# Mutating a helical minibinder against a bacterial HPr domain

The surface this binder covers on its target, a bacterial HPr domain-containing protein, is formed mainly by two helices, with a strand and a loop along one edge. Methionine, isoleucine and leucine side chains make up a hydrophobic patch, bordered by polar and charged residues. The binder, a 69-residue minibinder, lays two helices across it.

Target sequence: MPRCKQKITITNPHGLHARPASLFVQLANRYRAQIRLRKGGEEVDGKSIMGLLMLALEQGHTVELTTDGPDADQAAEALSQFLQRDEEPEPPKTVRGGARG

Starting binder: EREREEEEEREVREELRFLLQQLRHSRREFKERTRRGSPRRRRRILKAFIEAFIFLLELIEELLRREDR

Here is the predicted structure of the unmutated complex.
């Protein structure tokens, strides 16, 4: 069975709070591979919204992504791109003029 | 038009099913993870559970409102 393991630094400025976490889980559920995320001593199921929220992932954090299964390579590529780019599967809400410091 | 509305209803129902499954999974995970651990770890788990629960409820409410409108 293919297995991919890689460390990913989250560069998405929004991190993985509730809405991005839900989108991550929906994307992850499209793959057969078992998906795990590890940060520090905590490892969670990548297909669980509560699991992702337990990691409290923010921009600049590093997480270890493990995919194990027949489509592990494709899952790893899609999920790592989600974490490293601000590309979202759904259109973002209208955000105008955000807080510029 | 009618076929599009029926397809939308099916999609809403499937999304609701997914959200309810996530609620059940979160509840089960909460029970399992709080059996062991320090008080600090248990508080973190509780905070994450509450956040997930509220978010999922908000999604369900939005979904039901869209069906109304």
């Amino acid at each position: 069975m293919p297995r991919c393991k890689q460390k990913i630094t989250i560069t998405n400025p929004h991190g993985l709070h509730a809405r991005p976490a839900s989108l991550f889980v929906q994307l992850a559920n499209r793959y057969r591979a078992q998906i795990r995320l590890r940060k520090g001593g905590e490892e969670v199921d990548g297909k669980s919204i509560m699991g992702l929220l337990m990691l409290a992932l923010e921009q600049g954090h590093t997480v270890e992504l493990t995919t194990d299964g027949p489509d592990a390579d494709q899952a790893a590529e899609a999920l790592s791109q989600f974490l490293q780019r601000d590309e979202e599967p759904e259109p973002p809400k209208t955000v105008r003029g955000g807080a510029r410091g | 038009e009618r076929e599009r509305e029926e397809e939308e209803e099916r999609e809403v129902r499937e999304e609701l099913r997914f959200l309810l499954q996530q609620l059940r999974h979160s509840r089960r995970e909460f029970k399992e993870r709080t059996r062991r651990g320090s008080p600090r770890r248990r508080r973190r788990i509780l905070k994450a559970f509450i956040e997930a629960f509220i978010f999922l409820l908000e999604l369900i409410e939005e979904l039901l409102r869209r069906e109304d409108r």

Nothing here is measured in the laboratory: all structures and effects on binding are computed predictions. Every mutation is in the binder, and each design is compared with the parent sequence, the best one up to that point.

## Q22M + F30L + R44F + I45Y

Binder Gln22 hydrogen-bonds to the backbone of target Lys47 and Ile49, and Phe30 rests on target Met50. Binder Ile45 meets target Met54, which Arg44 only grazes. The combination is predicted to be harmful. No reliable pose emerges, but methionine cannot reproduce the glutamine's amide hydrogen bonds, which may contribute.

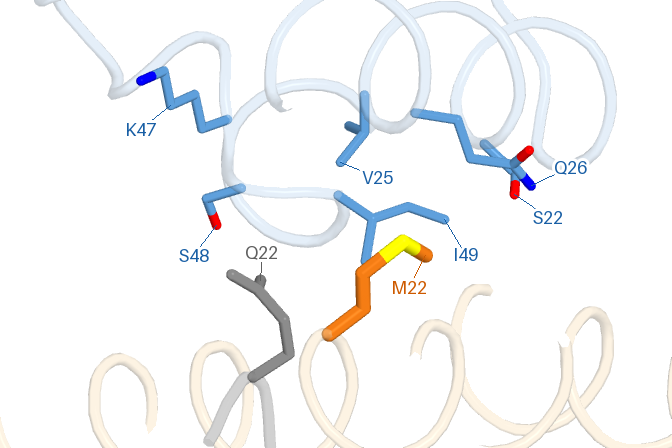
Q22M near target Lys47 and Ile49, with the old side chain gray, the new one orange and target residues blue. Here and below, any dashes link polar atoms that lie close in one sampled model; some don't hold up in repeat predictions, and the text doesn't count them.

## Q22L + E29T + A48F + E62W

Besides Gln22, this design changes binder Glu29, hydrogen-bonded to target Ser48; Ala48, against target Met54; and Glu62, which brushes target Arg19. Computed binding goes down, and the binder's placement is uncertain. Leucine gives up the backbone hydrogen bonds, and phenylalanine may be too large for the alanine's space.

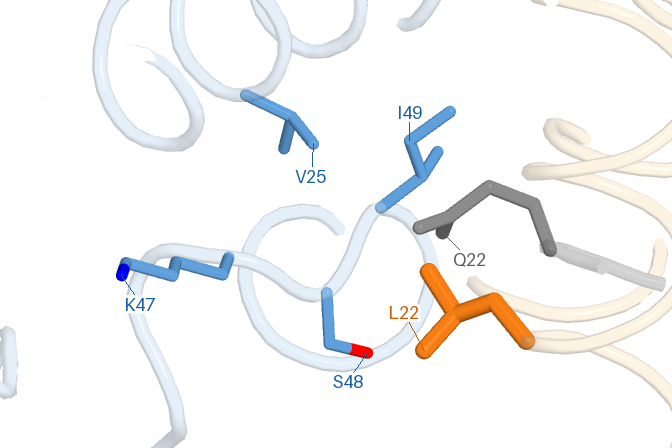
Q22L laid onto the earlier design's pose, near target Lys47, Ser48 and Ile49.

## E29D + R44K + A48K + E62R

Binder Glu29 bonds to target Ser48 and Ala48 lies against target Met54, while Arg44 and Glu62 make only glancing contacts. This is a poorer predicted binder, with no dependable pose. Putting a charged lysine beside the hydrophobic patch is one plausible cost.

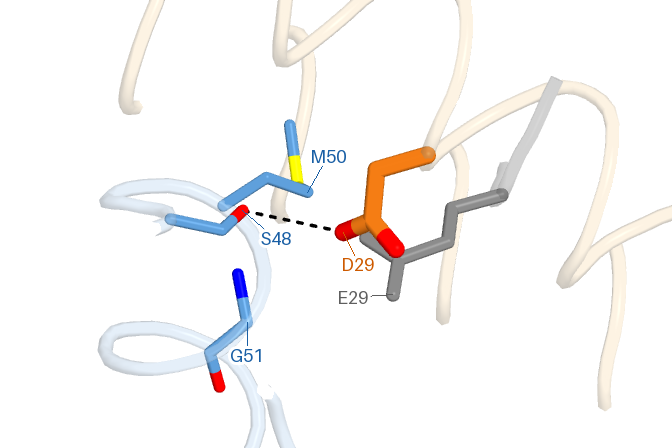
E29D beside target Ser48, Met50 and Gly51.

## F30Y + F49Y

These binder phenylalanines, one on each helix, both lie against target Met50. Changing them to tyrosine is predicted to stabilize the complex, and the pair is carried forward. Both rings still meet Met50, a familiar pairing of aromatic side chains with methionine's polarizable sulfur. The hydroxyls find no new target partner, so the contacts do not explain the gain.

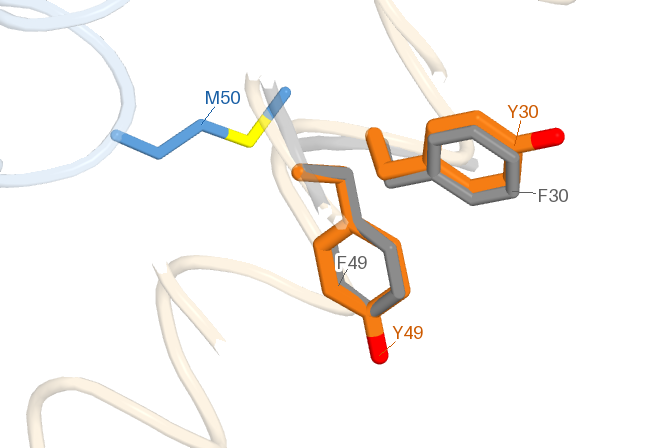
F30Y and F49Y around target Met50, with the old binder laid onto the new pose.

## R4L + Q22M + I45Q

Binder Arg4 has no lasting target contact, Gln22 holds the backbone of target Lys47 and Ile49, and Ile45 sits on target Met54. Computed binding drops sharply, leaving no trustworthy pose. The design removes the amide at position 22 and makes a hydrophobic contact polar; either could be responsible.

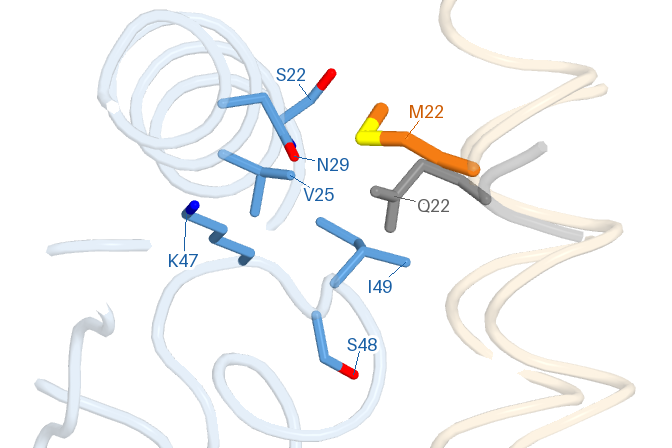
Q22M near target Val25, Lys47, Ser48 and Ile49.

## E32R + L56F + L59E

Binder Glu32 makes no persistent contact, Leu56 just reaches target Ile49, and Leu59 skims target Arg19 and Ser22. The set is computed to be favorable and joins the parent sequence. Phe56 now packs against Ile49, Glu59 forms a salt bridge with Arg19, and Arg32 stays uninvolved. A larger hydrophobe and a complementary charge probably turn marginal contacts into useful ones, though their shares cannot be separated.

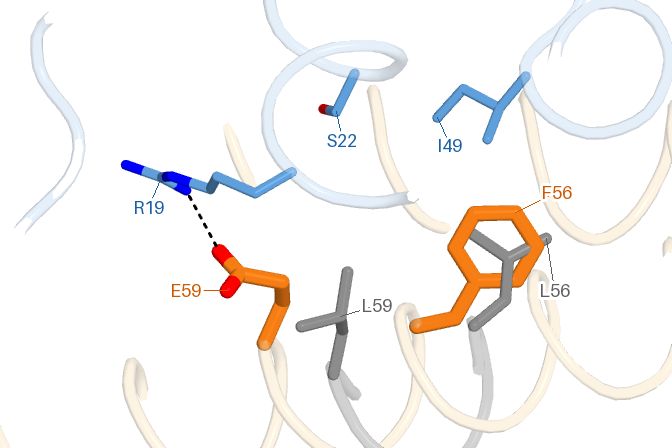
L59E and L56F with target Arg19, Ser22 and Ile49.

## H25I + E29V + R35K + P39R

Binder His25 leans on target Ser48, and Glu29 here only skirts target Asp45, Ser48, Met50 and Gly51. Binder Arg35 and Pro39 have no regular target partner. Together the mutations are predicted to be very harmful. With no credible pose, contacts cannot identify the cause, though losing the proline near the start of the second helix might disturb the binder's turn.

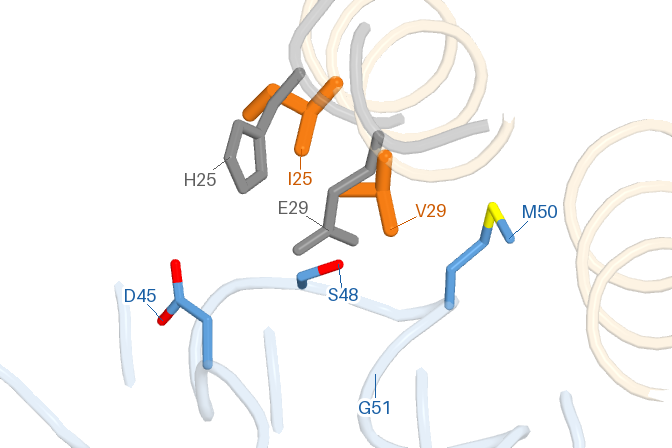
E29V and H25I near target Asp45, Ser48, Met50 and Gly51.

## F18L + R33Y

Binder Phe18 covers target Val25, Gln26 and Ile49, while Arg33 lies along target Met54. The pair is predicted to destabilize the complex severely. Tyr33 keeps the Met54 contact, but Leu18 disengages, and binder Gln22 loses its backbone hydrogen bonds and its packing on Ile49. New contacts from binder Arg44 and Glu51 do not compensate. The phenyl ring may help seat this end of the helix.

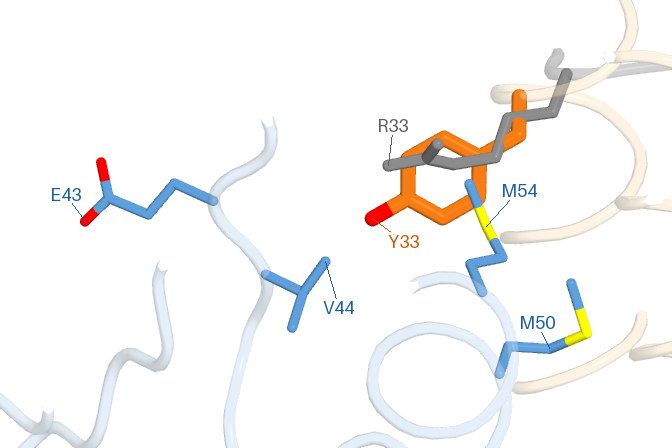
R33Y beside target Glu43, Val44, Met50 and Met54.

## L19Y + A48V

Binder Leu19 has no stable target contact, and Ala48 sits against target Leu53 and Met54. Computed binding goes up, so both mutations are kept. Val48 meets the same residues and probably fills the space more fully, while Tyr19 lightly touches target Ser22 and Gln26. The gain comes even though binder Arg33 leaves target Met54 and the salt bridge from binder Glu59 to target Arg19 lapses.

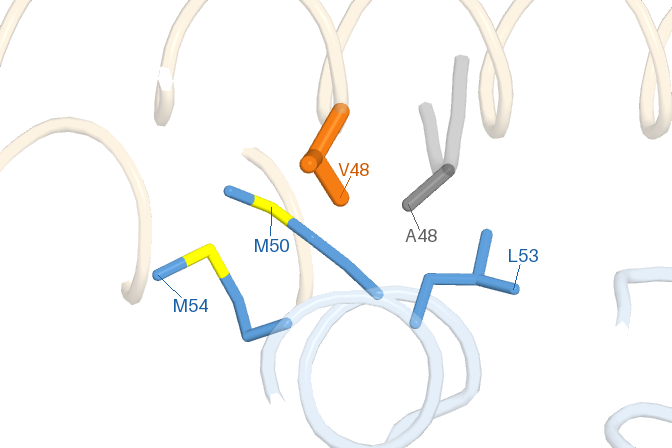
A48V against target Met50, Leu53 and Met54.

## E11W + Q22Y + F55E

Binder Glu11 grazes target Lys93, Gln22 bonds to the target backbone, and Phe55 spans target Ala18, Arg19 and Ser22. The result is a much poorer predicted binder whose pose is unresolved. Tyrosine probably fits the glutamine's site badly, and glutamate gives up the broad packing face at position 55.

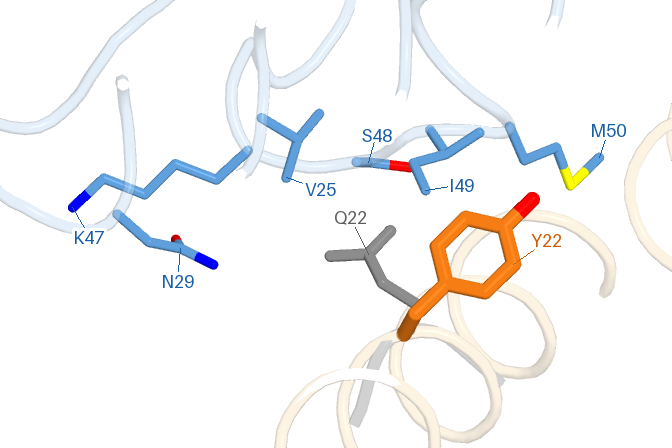
Q22Y laid onto the earlier design's pose, near target Lys47, Ser48 and Ile49.

## R4E + Y30I + Y49M

Binder Tyr30 and Tyr49 flank target Met50, whereas Arg4 is not engaged with the target. This set is computed to be strongly unfavorable, and no convincing pose is found. Both replacements beside Met50 are hydrophobic, which suggests that ring shape matters there, although the charge reversal at position 4 cannot be excluded.

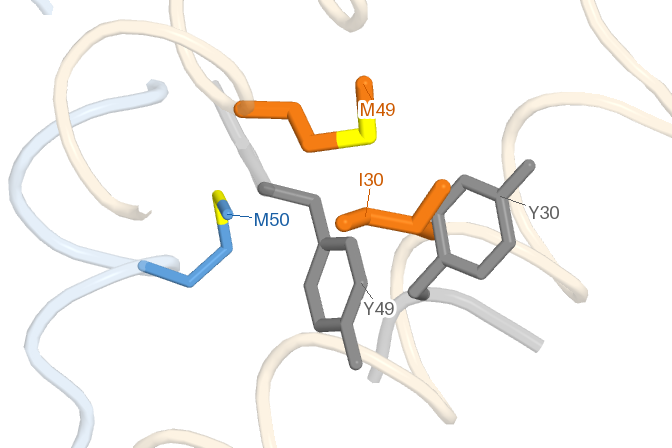
Y30I and Y49M around target Met50.

## I45M + F56H

Binder Ile45 contacts target Met54, and Phe56 contacts target Ile49. Computed binding falls steeply. Yet Met45 reaches both target Met50 and Met54, His56 still meets Ile49, and binder Arg33 and Val48 gain packing, although binder Phe18 loses Ile49. The contacts explain little of so large a drop; polar histidine may simply be a poor cover for isoleucine.

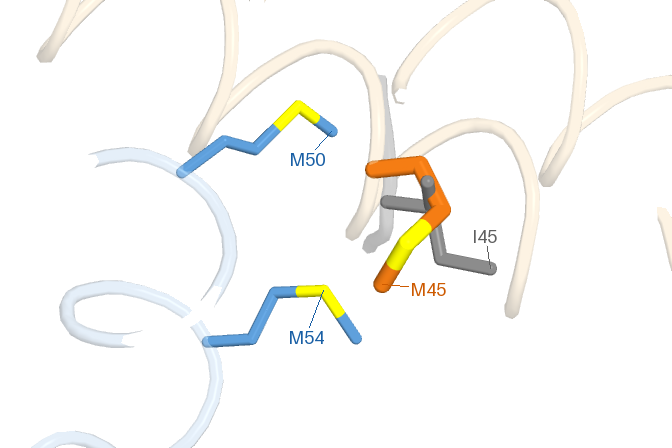
I45M next to target Met50 and Met54.

## E14M + E29D + R33E + A52N

Binder Glu14 has no consistent partner, Glu29 bonds to target Ser48, Arg33 pairs with target Glu42, and Ala52 sits on target Met50. The mutations are predicted to destabilize the complex greatly, with no well-defined pose. Likely liabilities are a glutamate facing Glu42, inviting repulsion, and a polar asparagine pressed against Met50.

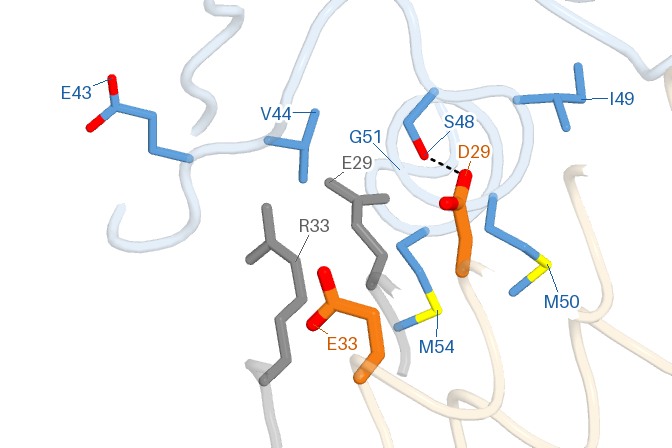
E29D and R33E near target Glu43, Ser48, Met50 and Met54.

## Y19T + S26L + F56Y

Binder Tyr19 brushes target Ser22 and Gln26, Ser26 meets target Met50, and Phe56 rests on target Ile49. The design is predicted to be very harmful to binding. Leu26 and Tyr56 keep those partners, but Thr19 disengages and the pose shifts. Binder Phe18 leaves target Val25 and Ile49, and binder Gln22 loses target Lys47. Added bulk at position 26 or 56 may push the binder out of register.

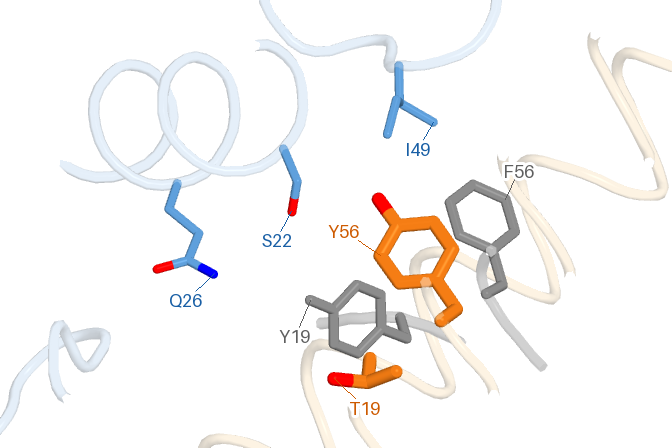
Y19T and F56Y with target Ser22, Gln26 and Ile49.

## E14Q + F18Y

Binder Glu14 lacks a lasting contact, while Phe18 lies across target Val25, Gln26 and Ile49. This is a far poorer predicted binder. Tyr18 retains only Gln26, the pose moves, and binder Gln22 loses its hold on target Lys47 and Ile49. Since Gln14 also stays unengaged, the likelier cause is a hydroxyl that this largely hydrophobic site cannot accommodate.

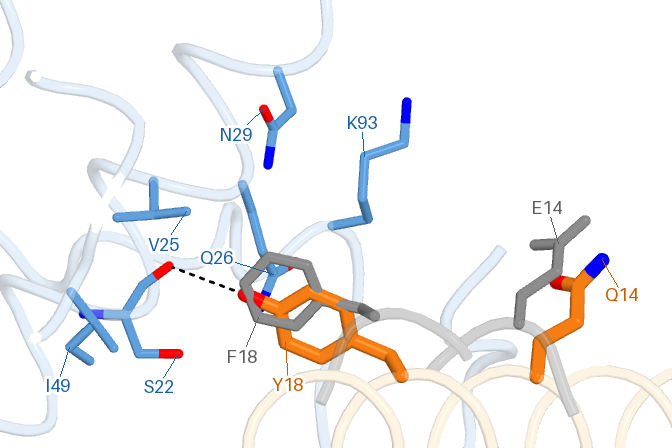
F18Y and E14Q with target Val25, Gln26, Ile49 and Lys93.

## F18Y + Y49L

Binder Phe18 starts on the same target patch, and Tyr49 on target Met50. The pair is computed to be highly unfavorable, and the binder finds no reliable placement. This fits a preference for phenylalanine at position 18, but the loss of a ring beside Met50 could matter as well.

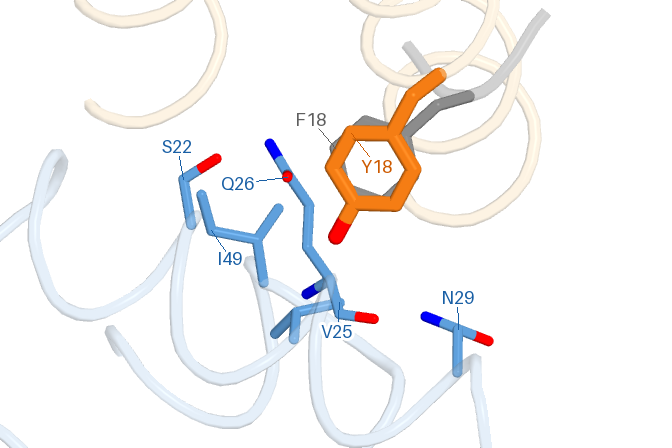
F18Y near target Val25, Gln26 and Ile49.

## L20K + H25I + E29V + R41S

In this parent sequence, binder Leu20 and His25 have no steady partners, Glu29 bonds to target Ser48, and Arg41 pairs with target Glu42. The mutations are predicted to be helpful and are retained. Ile25 packs against Ser48 and Val29 against target Met50, probably extending the hydrophobic cover. Lys20 and Ser41 make no lasting contact, but binder Arg44 picks up Glu42 and Arg33 regains target Met54. H25I + E29V also appeared in a design with much lower computed binding, so the accompanying mutations or the different parent sequence presumably account for the contrast.

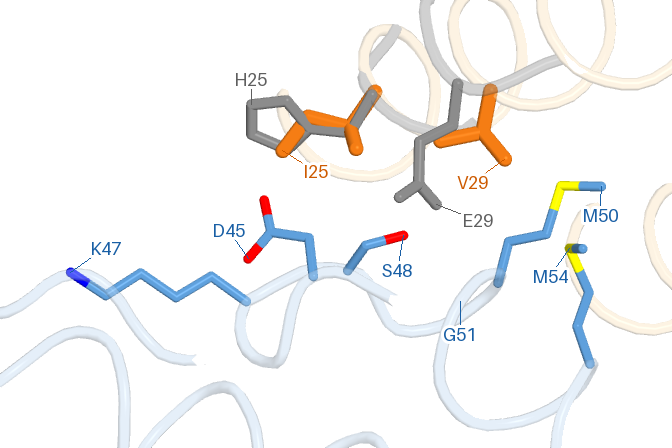
E29V and H25I near target Ser48, Met50 and Met54.

## The resulting binder

The best design carries F30Y + F49Y, E32R + L56F + L59E, L19Y + A48V and L20K + H25I + E29V + R41S. It is a far better predicted binder than the starting sequence, and its interface is modelled with confidence.

Final binder: EREREEEEEREVREELRFYKQQLRISRRVYKRRTRRGSPRSRRRILKVYIEAFIFFLEEIEELLRREDR

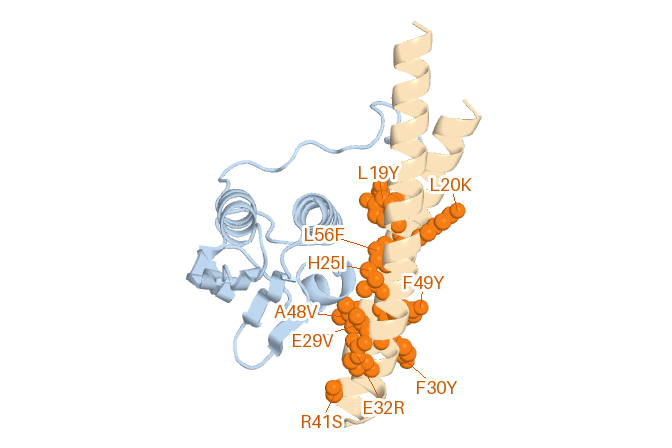
The whole final complex, with the target pale blue, the binder pale orange and side chains that differ from the start as orange spheres.

## What this target wants

Because mutations came in groups, these preferences are inferences. The predictions favor enclosing target Met50 with aromatic rings at binder positions 30 and 49 and the compact side chains of Ser26 and Val29. Nearby, binder Val48 suits target Leu53 and Met54, and Ile25 covers target Ser48.

Around target Ile49, they favor phenylalanine at binder positions 18 and 56, with binder Gln22 bonding to the backbone of target Lys47 and Ile49. Every design that replaces Phe18 or Gln22 has lower computed binding. Binder Phe55 supplies a broad face for target Ala18, Arg19 and Ser22, and binder Tyr19 hydrogen-bonds to that serine.

At the rim, the models favor complementary charge: binder Arg33 and Arg44 pair with target Glu42, and binder Glu59 with target Arg19. They argue against removing the rings around Met50, making positions 18 or 56 more polar, crowding positions 26 or 48, placing polar side chains on the methionine patch, and pointing an acid at Glu42.